# Editing a Minibinder Against Acylphosphatase

Target, acylphosphatase: MSDDERATSDDGRVRAHVHVTGRVQGVFYRASTRDAARERGVDGWVRNLDDGRVEAVFEGPGDAVEAMVEWCETGSPAASVEGVDVASEAPEGITGFEIRR

Starting minibinder: GKIEIDLDKKGIKLVAKNKEYKFPDGIIIRLKDNKIKVESPSKNLKVKVTPGGKDVIFLNILAEDVDIDAAFDKNGNLLLAPIYYFPQ

Modelled complex:
């Protein structure tokens, strides 16, 4: 945990790179992710992949990023999540949360 | 391009009696009976339909630089403003 999360952040920021599998596209998952992240003060982005998965990056306080990763297991109301793959990355200083191409 | 989706083949029982919506970039959505037809000037049209429980139909439309999420009730009415992810 600590080695993977000790990039140049000096406020305990972490970055999680997430891939979500299941029936997760076309059910407002991207919009729900953006809203959930903004409510929790988490920066990053979310997008649909051509293979049917959703890809997201969450960057922020460790507890908030962990909450977003947990949120991904449920997703939007109509989503049926089958798996969430999480990788830790060094924070990049991204600000704001947006839906990306 | 044109794509017609037969909701019977997807186990979705909600249909409208002849609803038509015109979205930006020349996209037209028609819902009639248990079918959804999507028309676009682009040949690269892709459409995904997902049931949202018993009363909601979710639709994602992909065409050239267009990515739209929409939701309809069982009568074919829009439930909320569509979300356009990539402005033209």
């Amino acid at each position: 945990m600590s080695d993977d999360e000790r990039a140049t952040s000096d406020d305990g920021r972490v970055r999680a790179h997430v891939h979500v599998t299941g029936r997760v596209q076309g059910v407002f998952y991207r919009a729900s992710t953006r809203d959930a992240a903004r409510e929790r003060g988490v920066d990053g982005w979310v997008r649909n992949l051509d293979d049917g998965r959703v890809e997201a990056v969450f960057e922020g306080p460790g507890d908030a990023v962990e909450a977003m990763v947990e949120w991904c297991e449920t997703g939007s109301p109509a989503a049926s999540v089958e798996g969430v793959d999480v990788a830790s990355e060094a924070p990049e200083g991204i600000t704001g949360f947006e839906i990306r191409r | 391009g044109k794509i017609e989706i037969d909701l019977d083949k997807k186990g979705i029982k909600l249909v409208a009696k002849n609803k038509e919506y015109k979205f930006p970039d020349g996209i037209i959505i028609r819902l009639k009976d248990n079918k959804i037809k999507v028309e676009s000037p682009s040949k690269n049209l892709k459409v995904k339909v997902t049931p949202g429980g018993k009363d909601v139909i979710f639709l994602n439309i992909l065409a050239e630089d267009v990515d739209i999420d929409a939701a309809f009730d069982k009568n074919g009415n829009l439930l909320l403003a569509p979300i356009y992810y990539f402005p033209q």

All structures and effects on binding here are computed by a model, not measured.

## 1. Position 62

What happens if we change L to K at position 62, on strand 6 of the binder?

Result: The edit is predicted to destabilize the complex, so the starting design remains the parent, the best design so far. L62 makes no consistent contact with the target, and the candidate cannot be placed reliably, so contacts do not explain the loss.

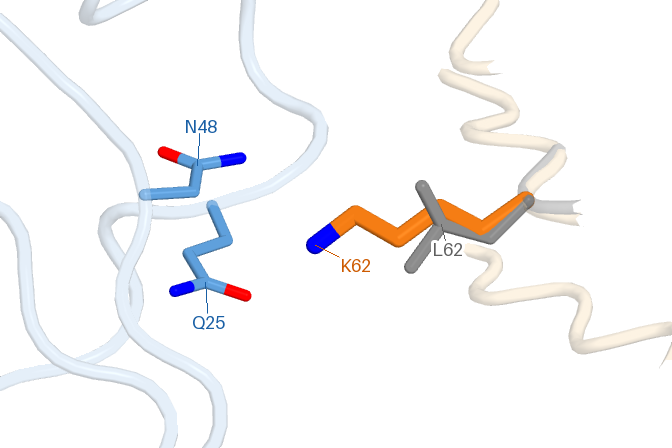
L to K at position 62, overlaid on the parent's pose, with the old side chain gray, the new one orange, and target Q25 and N48 blue. The close-ups each come from a single predicted structure, whose polar contacts are dashed; a bond that most other predictions lack is treated as absent in the text.

## 2. Position 69

On strand 7, how does D to Q at position 69 fare?

Result: This candidate is predicted to destabilize the complex and is set aside. D69 rests against target F28 and forms a salt bridge with target R30. The new binding mode is uncertain, but glutamine is neutral, so losing that charge pairing is a likely cause.

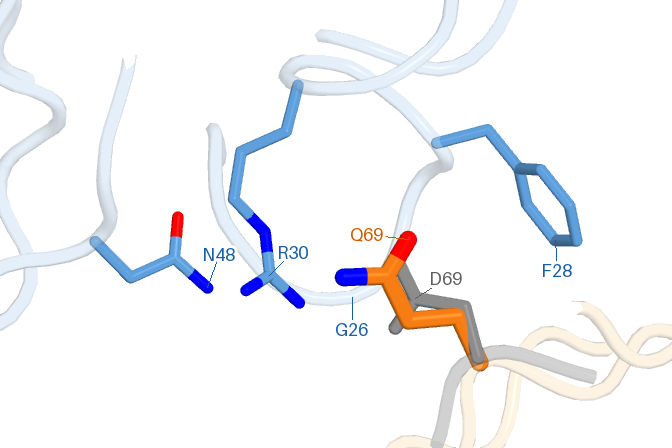
D to Q at position 69, overlaid on the parent's pose, with target G26, F28, R30 and N48.

## 3. Position 83

What would you expect from I to P at position 83, on strand 8?

Result: Proline is predicted to destabilize the complex, and the parent stays. I83 packs against target F28, while the candidate has no dependable pose. Proline lacks the backbone NH used in strand pairing, so it may disturb the sheet as well as the contact.

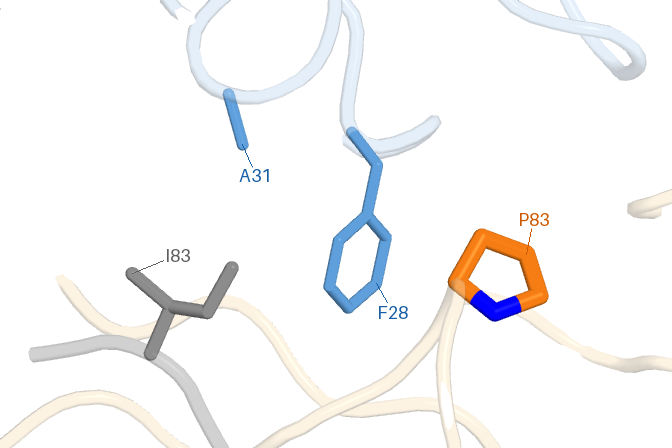
I to P at position 83, overlaid on the parent's pose, with target F28 and A31.

## 4. Position 85

Further along that strand, what does Y to P at position 85 do?

Result: It is predicted to destabilize the complex and is dropped. Y85 lies against target R30 and I99. With no trustworthy placement for the candidate, we cannot separate the loss of the ring from a possible distortion of the backbone.

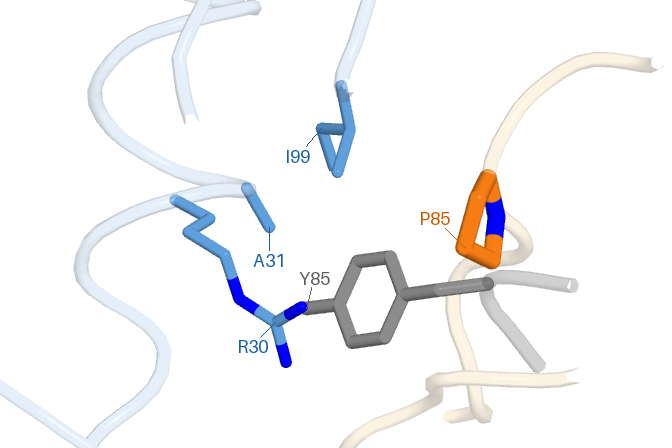
Y to P at position 85, with target R30, A31 and I99.

## 5. Position 65

How does the complex respond to D to S at position 65, on strand 7?

Result: Predicted stability is essentially unchanged, and the parent is retained. D65 forms a salt bridge with target R101, which serine only grazes.

Elsewhere, binder F58, P82 and Y84 gain contacts with target G26, F28 and R30, respectively, while binder I83 leaves target F28 and binder Y85 leaves target R30 and I99. These gains and losses may roughly cancel.

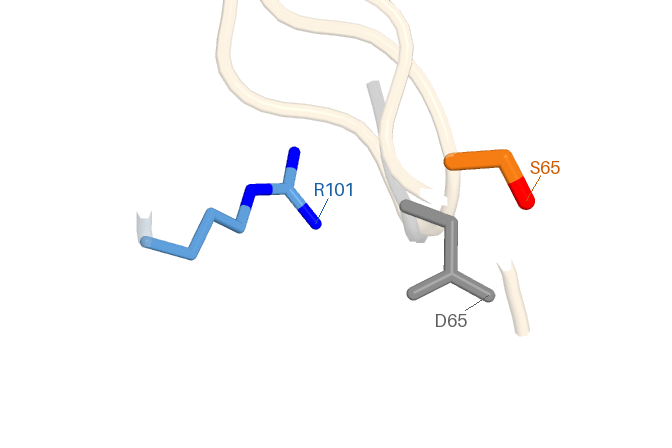
D to S at position 65, with target R101.

## 6. Position 70

Suppose we change A to E at position 70, also on strand 7. What follows?

Result: Glutamate is predicted to destabilize the complex, so alanine stays. A70 only brushes target F28, and the candidate's placement is unclear. A larger, charged side chain may be hard to accommodate near that nonpolar ring.

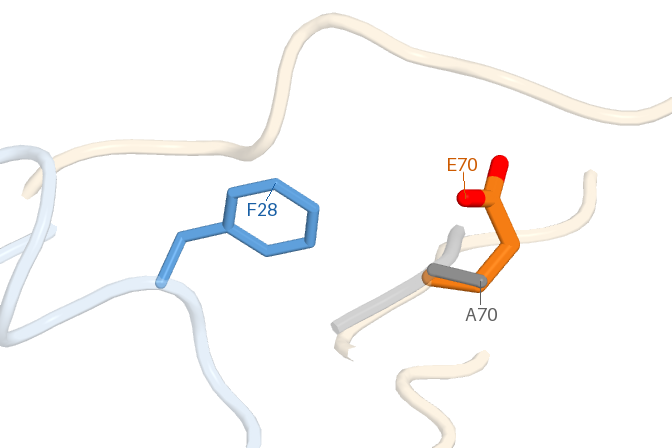
A to E at position 70, overlaid on the parent's pose, with target F28.

## 7. Position 85

Back on strand 8, what about Y to E at position 85?

Result: The edit is predicted to destabilize the complex and is not kept. Glutamate could in principle pair with target R30, but no reliable pose emerges. Since proline also loses ground here, tyrosine's broad packing against target R30 and I99 probably matters in this parent.

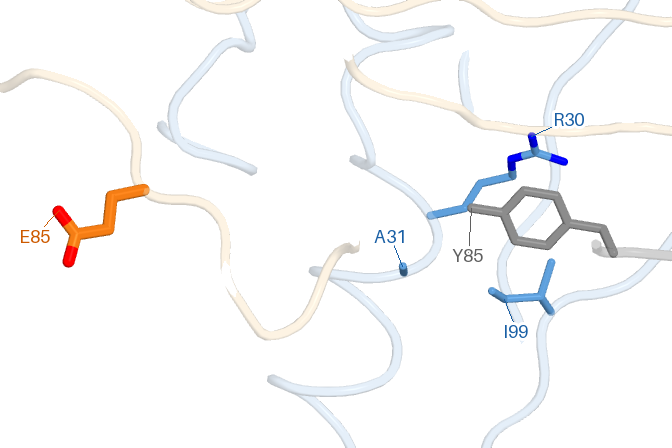
Y to E at position 85, overlaid on the parent's pose, with target R30, A31 and I99.

## 8. Position 60

What comes of N to S at position 60, on strand 6?

Result: Serine is predicted to destabilize the complex, leaving the parent in place. N60 makes only glancing contact with target G26 and R30. The candidate's geometry is uncertain, though a shorter side chain would plausibly reach even less of that surface.

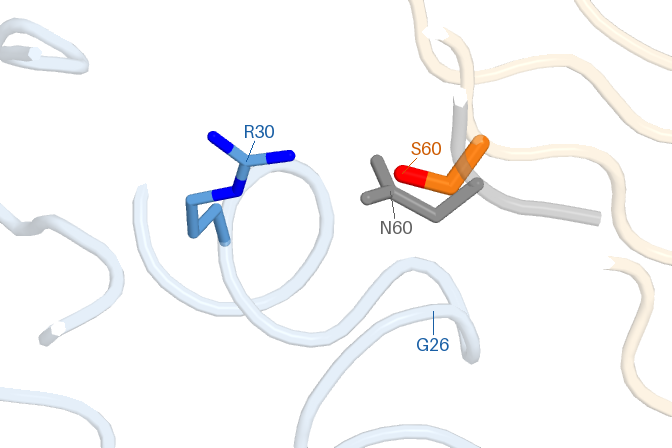
N to S at position 60, with target G26 and R30.

## 9. Position 86

In the loop after strand 8, what is the effect of F to I at position 86?

Result: This edit is predicted to destabilize the complex and is discarded. F86 just skims target R101, and the candidate settles into no clear pose. So faint a contact offers little explanation.

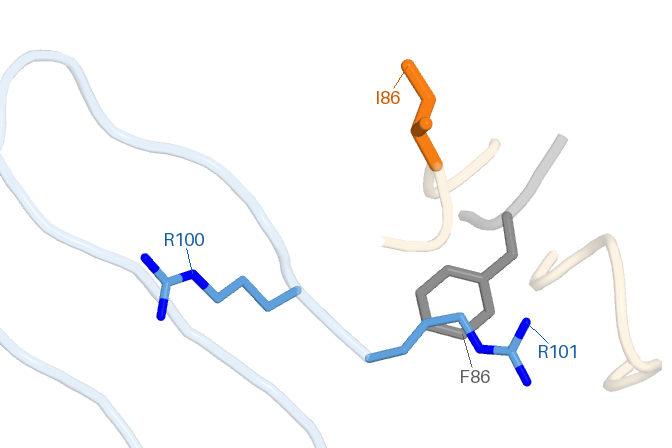
F to I at position 86, with target R100 and R101.

## 10. Position 66

Where does V to T at position 66, on strand 7, take us?

Result: Threonine is predicted to stabilize the complex, and this candidate becomes the parent. The edit swaps a methyl for a hydroxyl while keeping the branched shape that suits strands. Neither residue contacts the target consistently, so contacts leave the gain unexplained.

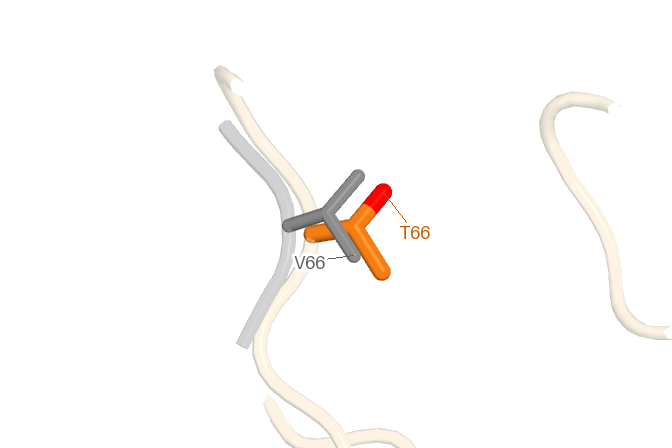
V to T at position 66, with no target residue close enough to draw.

## 11. Position 80

How does L to G at position 80, on strand 8, compare with the parent?

Result: It is predicted to destabilize the complex, so leucine stays. L80 packs against target F28, whereas glycine makes no lasting contact. The missing nonpolar surface is the simplest explanation, although glycine may also loosen the strand.

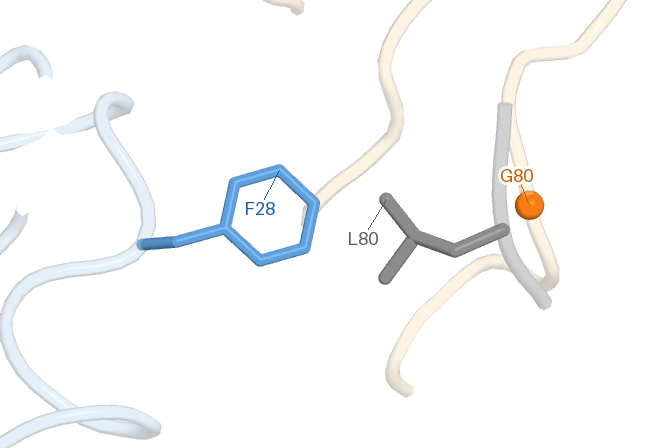
L to G at position 80, with target F28.

## 12. Position 82

What do you predict for P to A at position 82, on the same strand?

Result: The edit is predicted to stabilize the complex and joins T66 in the new parent. P82 has no consistent target contact, but A82 packs against target F28. Alanine also restores a backbone NH, which may regularize the strand.

Backbone hydrogen bonds appear from binder P51 to target R23, and from binder A63 and E64 to target R101. Binder T50, I83 and Y85 lose their packing with target V27, F28 and R30, respectively. The benefit may therefore reflect a broader reseating of the binder.

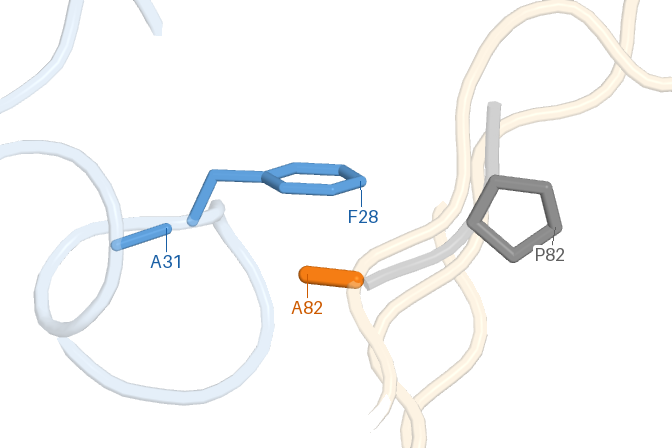
P to A at position 82, with the earlier binder overlaid on the candidate's pose, beside target F28 and A31.

## 13. Position 67

On strand 7, what does D to E at position 67 bring?

Result: Glutamate is predicted to destabilize the complex and is not adopted. D67 forms salt bridges with target R30 and R101, while E67 keeps only the one to R30. Binder F58 gains contact with target G26, but binder A63 loses its hydrogen bond to target R101, and binder Y84 comes off target R30. The charge is the same, so side-chain length appears to matter.

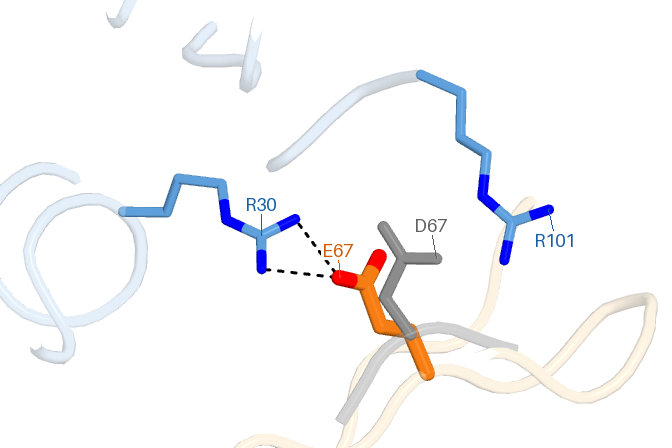
D to E at position 67, with target R30 and R101.

## 14. Position 80

Returning to strand 8, what happens with L to P at position 80?

Result: Proline is predicted to destabilize the complex severely, and the parent stands. No credible pose shows what replaces leucine's packing against target F28. Both glycine and proline remove that long nonpolar side chain, and proline may additionally disrupt strand pairing.

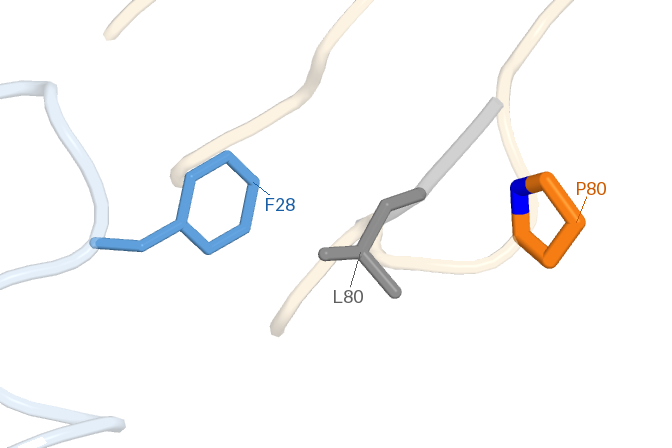
L to P at position 80, overlaid on the parent's pose, with target F28.

## 15. Position 81

Next door, how does A to H at position 81 turn out?

Result: The candidate is predicted to destabilize the complex and is set aside. Alanine and histidine both make only marginal contact with target F28, so the contacts reveal no cause.

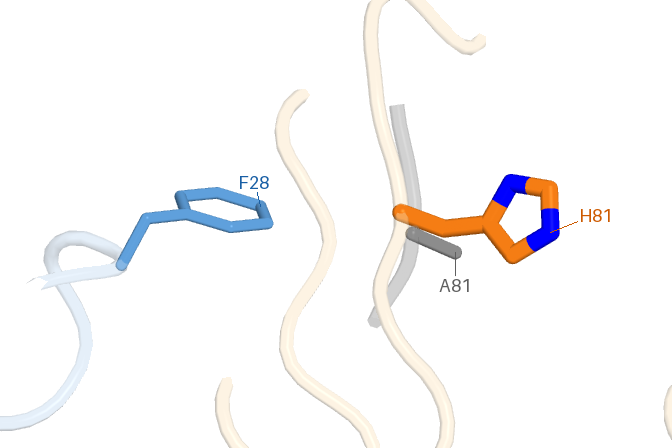
A to H at position 81, with target F28.

## 16. Position 60

What should we expect from N to F at position 60, on strand 6?

Result: Phenylalanine is predicted to stabilize the complex and is carried forward with T66 and A82. Where N60 merely brushes target G26 and R30, F60 packs against target Q25 and G26. Glycine leaves its backbone exposed, and a flat ring may cover it better than asparagine or serine can.

Binder D69 also gains packing with target G26 and a hydrogen bond to the backbone of target F28, while binder Y84 gains one to the backbone of target A31.

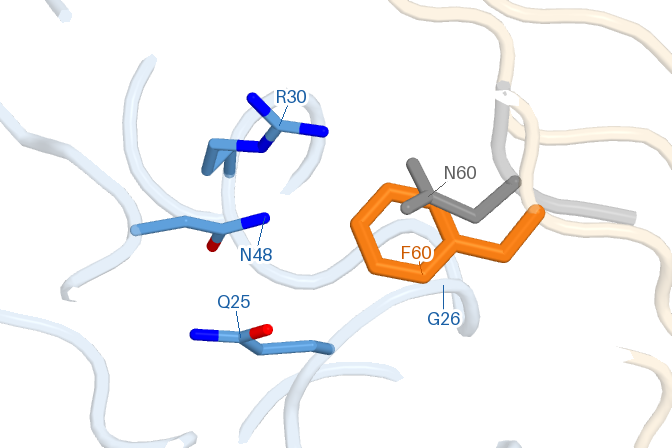
N to F at position 60, with target Q25, G26, R30 and N48.

## 17. Position 62

In the present parent, what does L to K at position 62 do?

Result: The edit is predicted to destabilize the complex strongly, so leucine remains. L62 has no regular target partner, whereas K62 forms a salt bridge with target D50 and packs against target R101. Binder T66 adds a backbone hydrogen bond to that arginine.

However, binder F60 loses target Q25, and binder D69 loses its packing with target G26 and its hydrogen bond to target F28. The new contacts seem to come at the expense of more valuable ones.

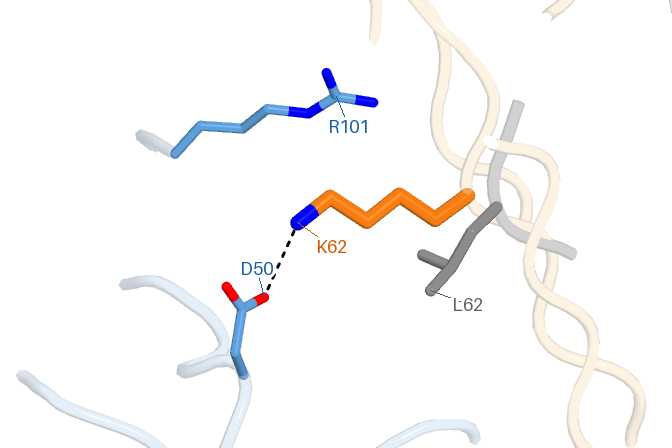
L to K at position 62, with target D50 and R101.

## 18. Position 67

And how does D to W at position 67, on strand 7, fare?

Result: Tryptophan is predicted to destabilize the complex greatly, and the parent is kept. The candidate cannot be positioned with confidence, but a bulky neutral ring cannot reproduce aspartate's salt bridges to target R30 and R101. Together with the glutamate candidate, this suggests a preference for a short acid.

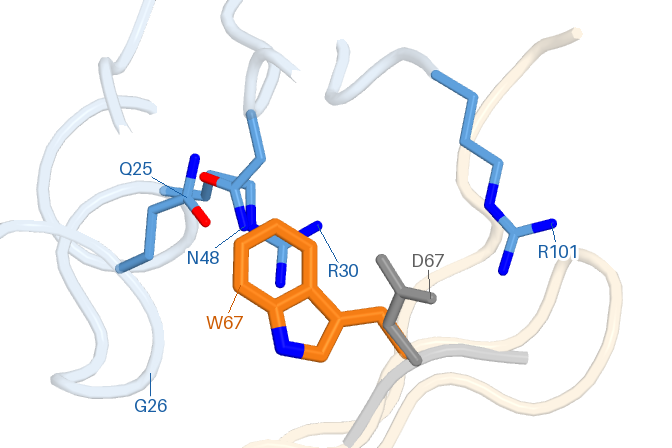
D to W at position 67, overlaid on the parent's pose, with target Q25, G26, R30, N48 and R101.

## What does this target want from a binder?

The best design is candidate 16, which carries V to T at position 66, P to A at position 82 and N to F at position 60. Together these edits are predicted to stabilize the complex greatly relative to the start, and the interface is modelled with confidence.

Final minibinder: GKIEIDLDKKGIKLVAKNKEYKFPDGIIIRLKDNKIKVESPSKNLKVKVTPGGKDVIFLFILAEDTDIDAAFDKNGNLLLAAIYYFPQ

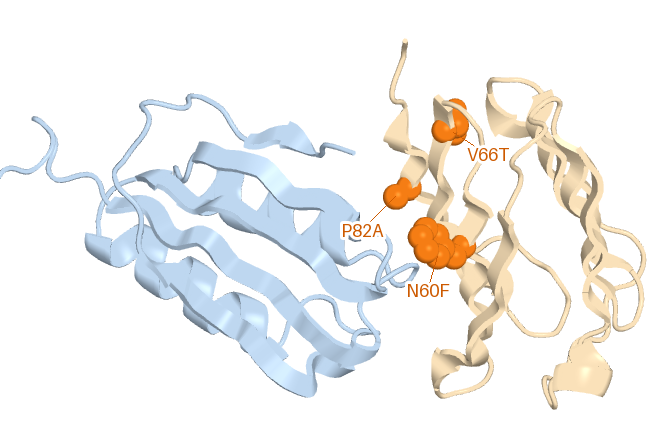
The whole final complex, with the target pale blue, the binder pale orange, and side chains that differ from the start as orange spheres.

The predictions favor a nonpolar cradle for the target's loop residue F28, built from binder F58, A71, L80 and A82, with F58 also reaching target A78. Nearby, they favor an aromatic ring at binder position 60 to cover target Q25 and G26.

For the target's arginines, they favor short acids. Binder D67 pairs with target R30 and R101, while binder D69 pairs with R30 and hydrogen bonds to the backbone of target F28. The backbones of binder A63 and E64 also hold target R101. Aromatic residues complete the modelled interface, with binder Y84 against target R30, A31 and I99, and binder F86 against target I99, R100 and R101. Threonine is preferred to valine at binder position 66, for no reason evident in the contacts.

In the binder, the predictions argue against proline at positions 80, 82, 83 and 85 of strand 8, glycine at 80, serine at 60, a longer side chain at 67 and neutral glutamine at 69. They also disfavor glutamate at 70 or 85, histidine at 81 and isoleucine at 86. Lysine at 62 is disfavored in both parents tested, even when it makes a salt bridge, so weigh each new contact against what the rest of the interface gives up.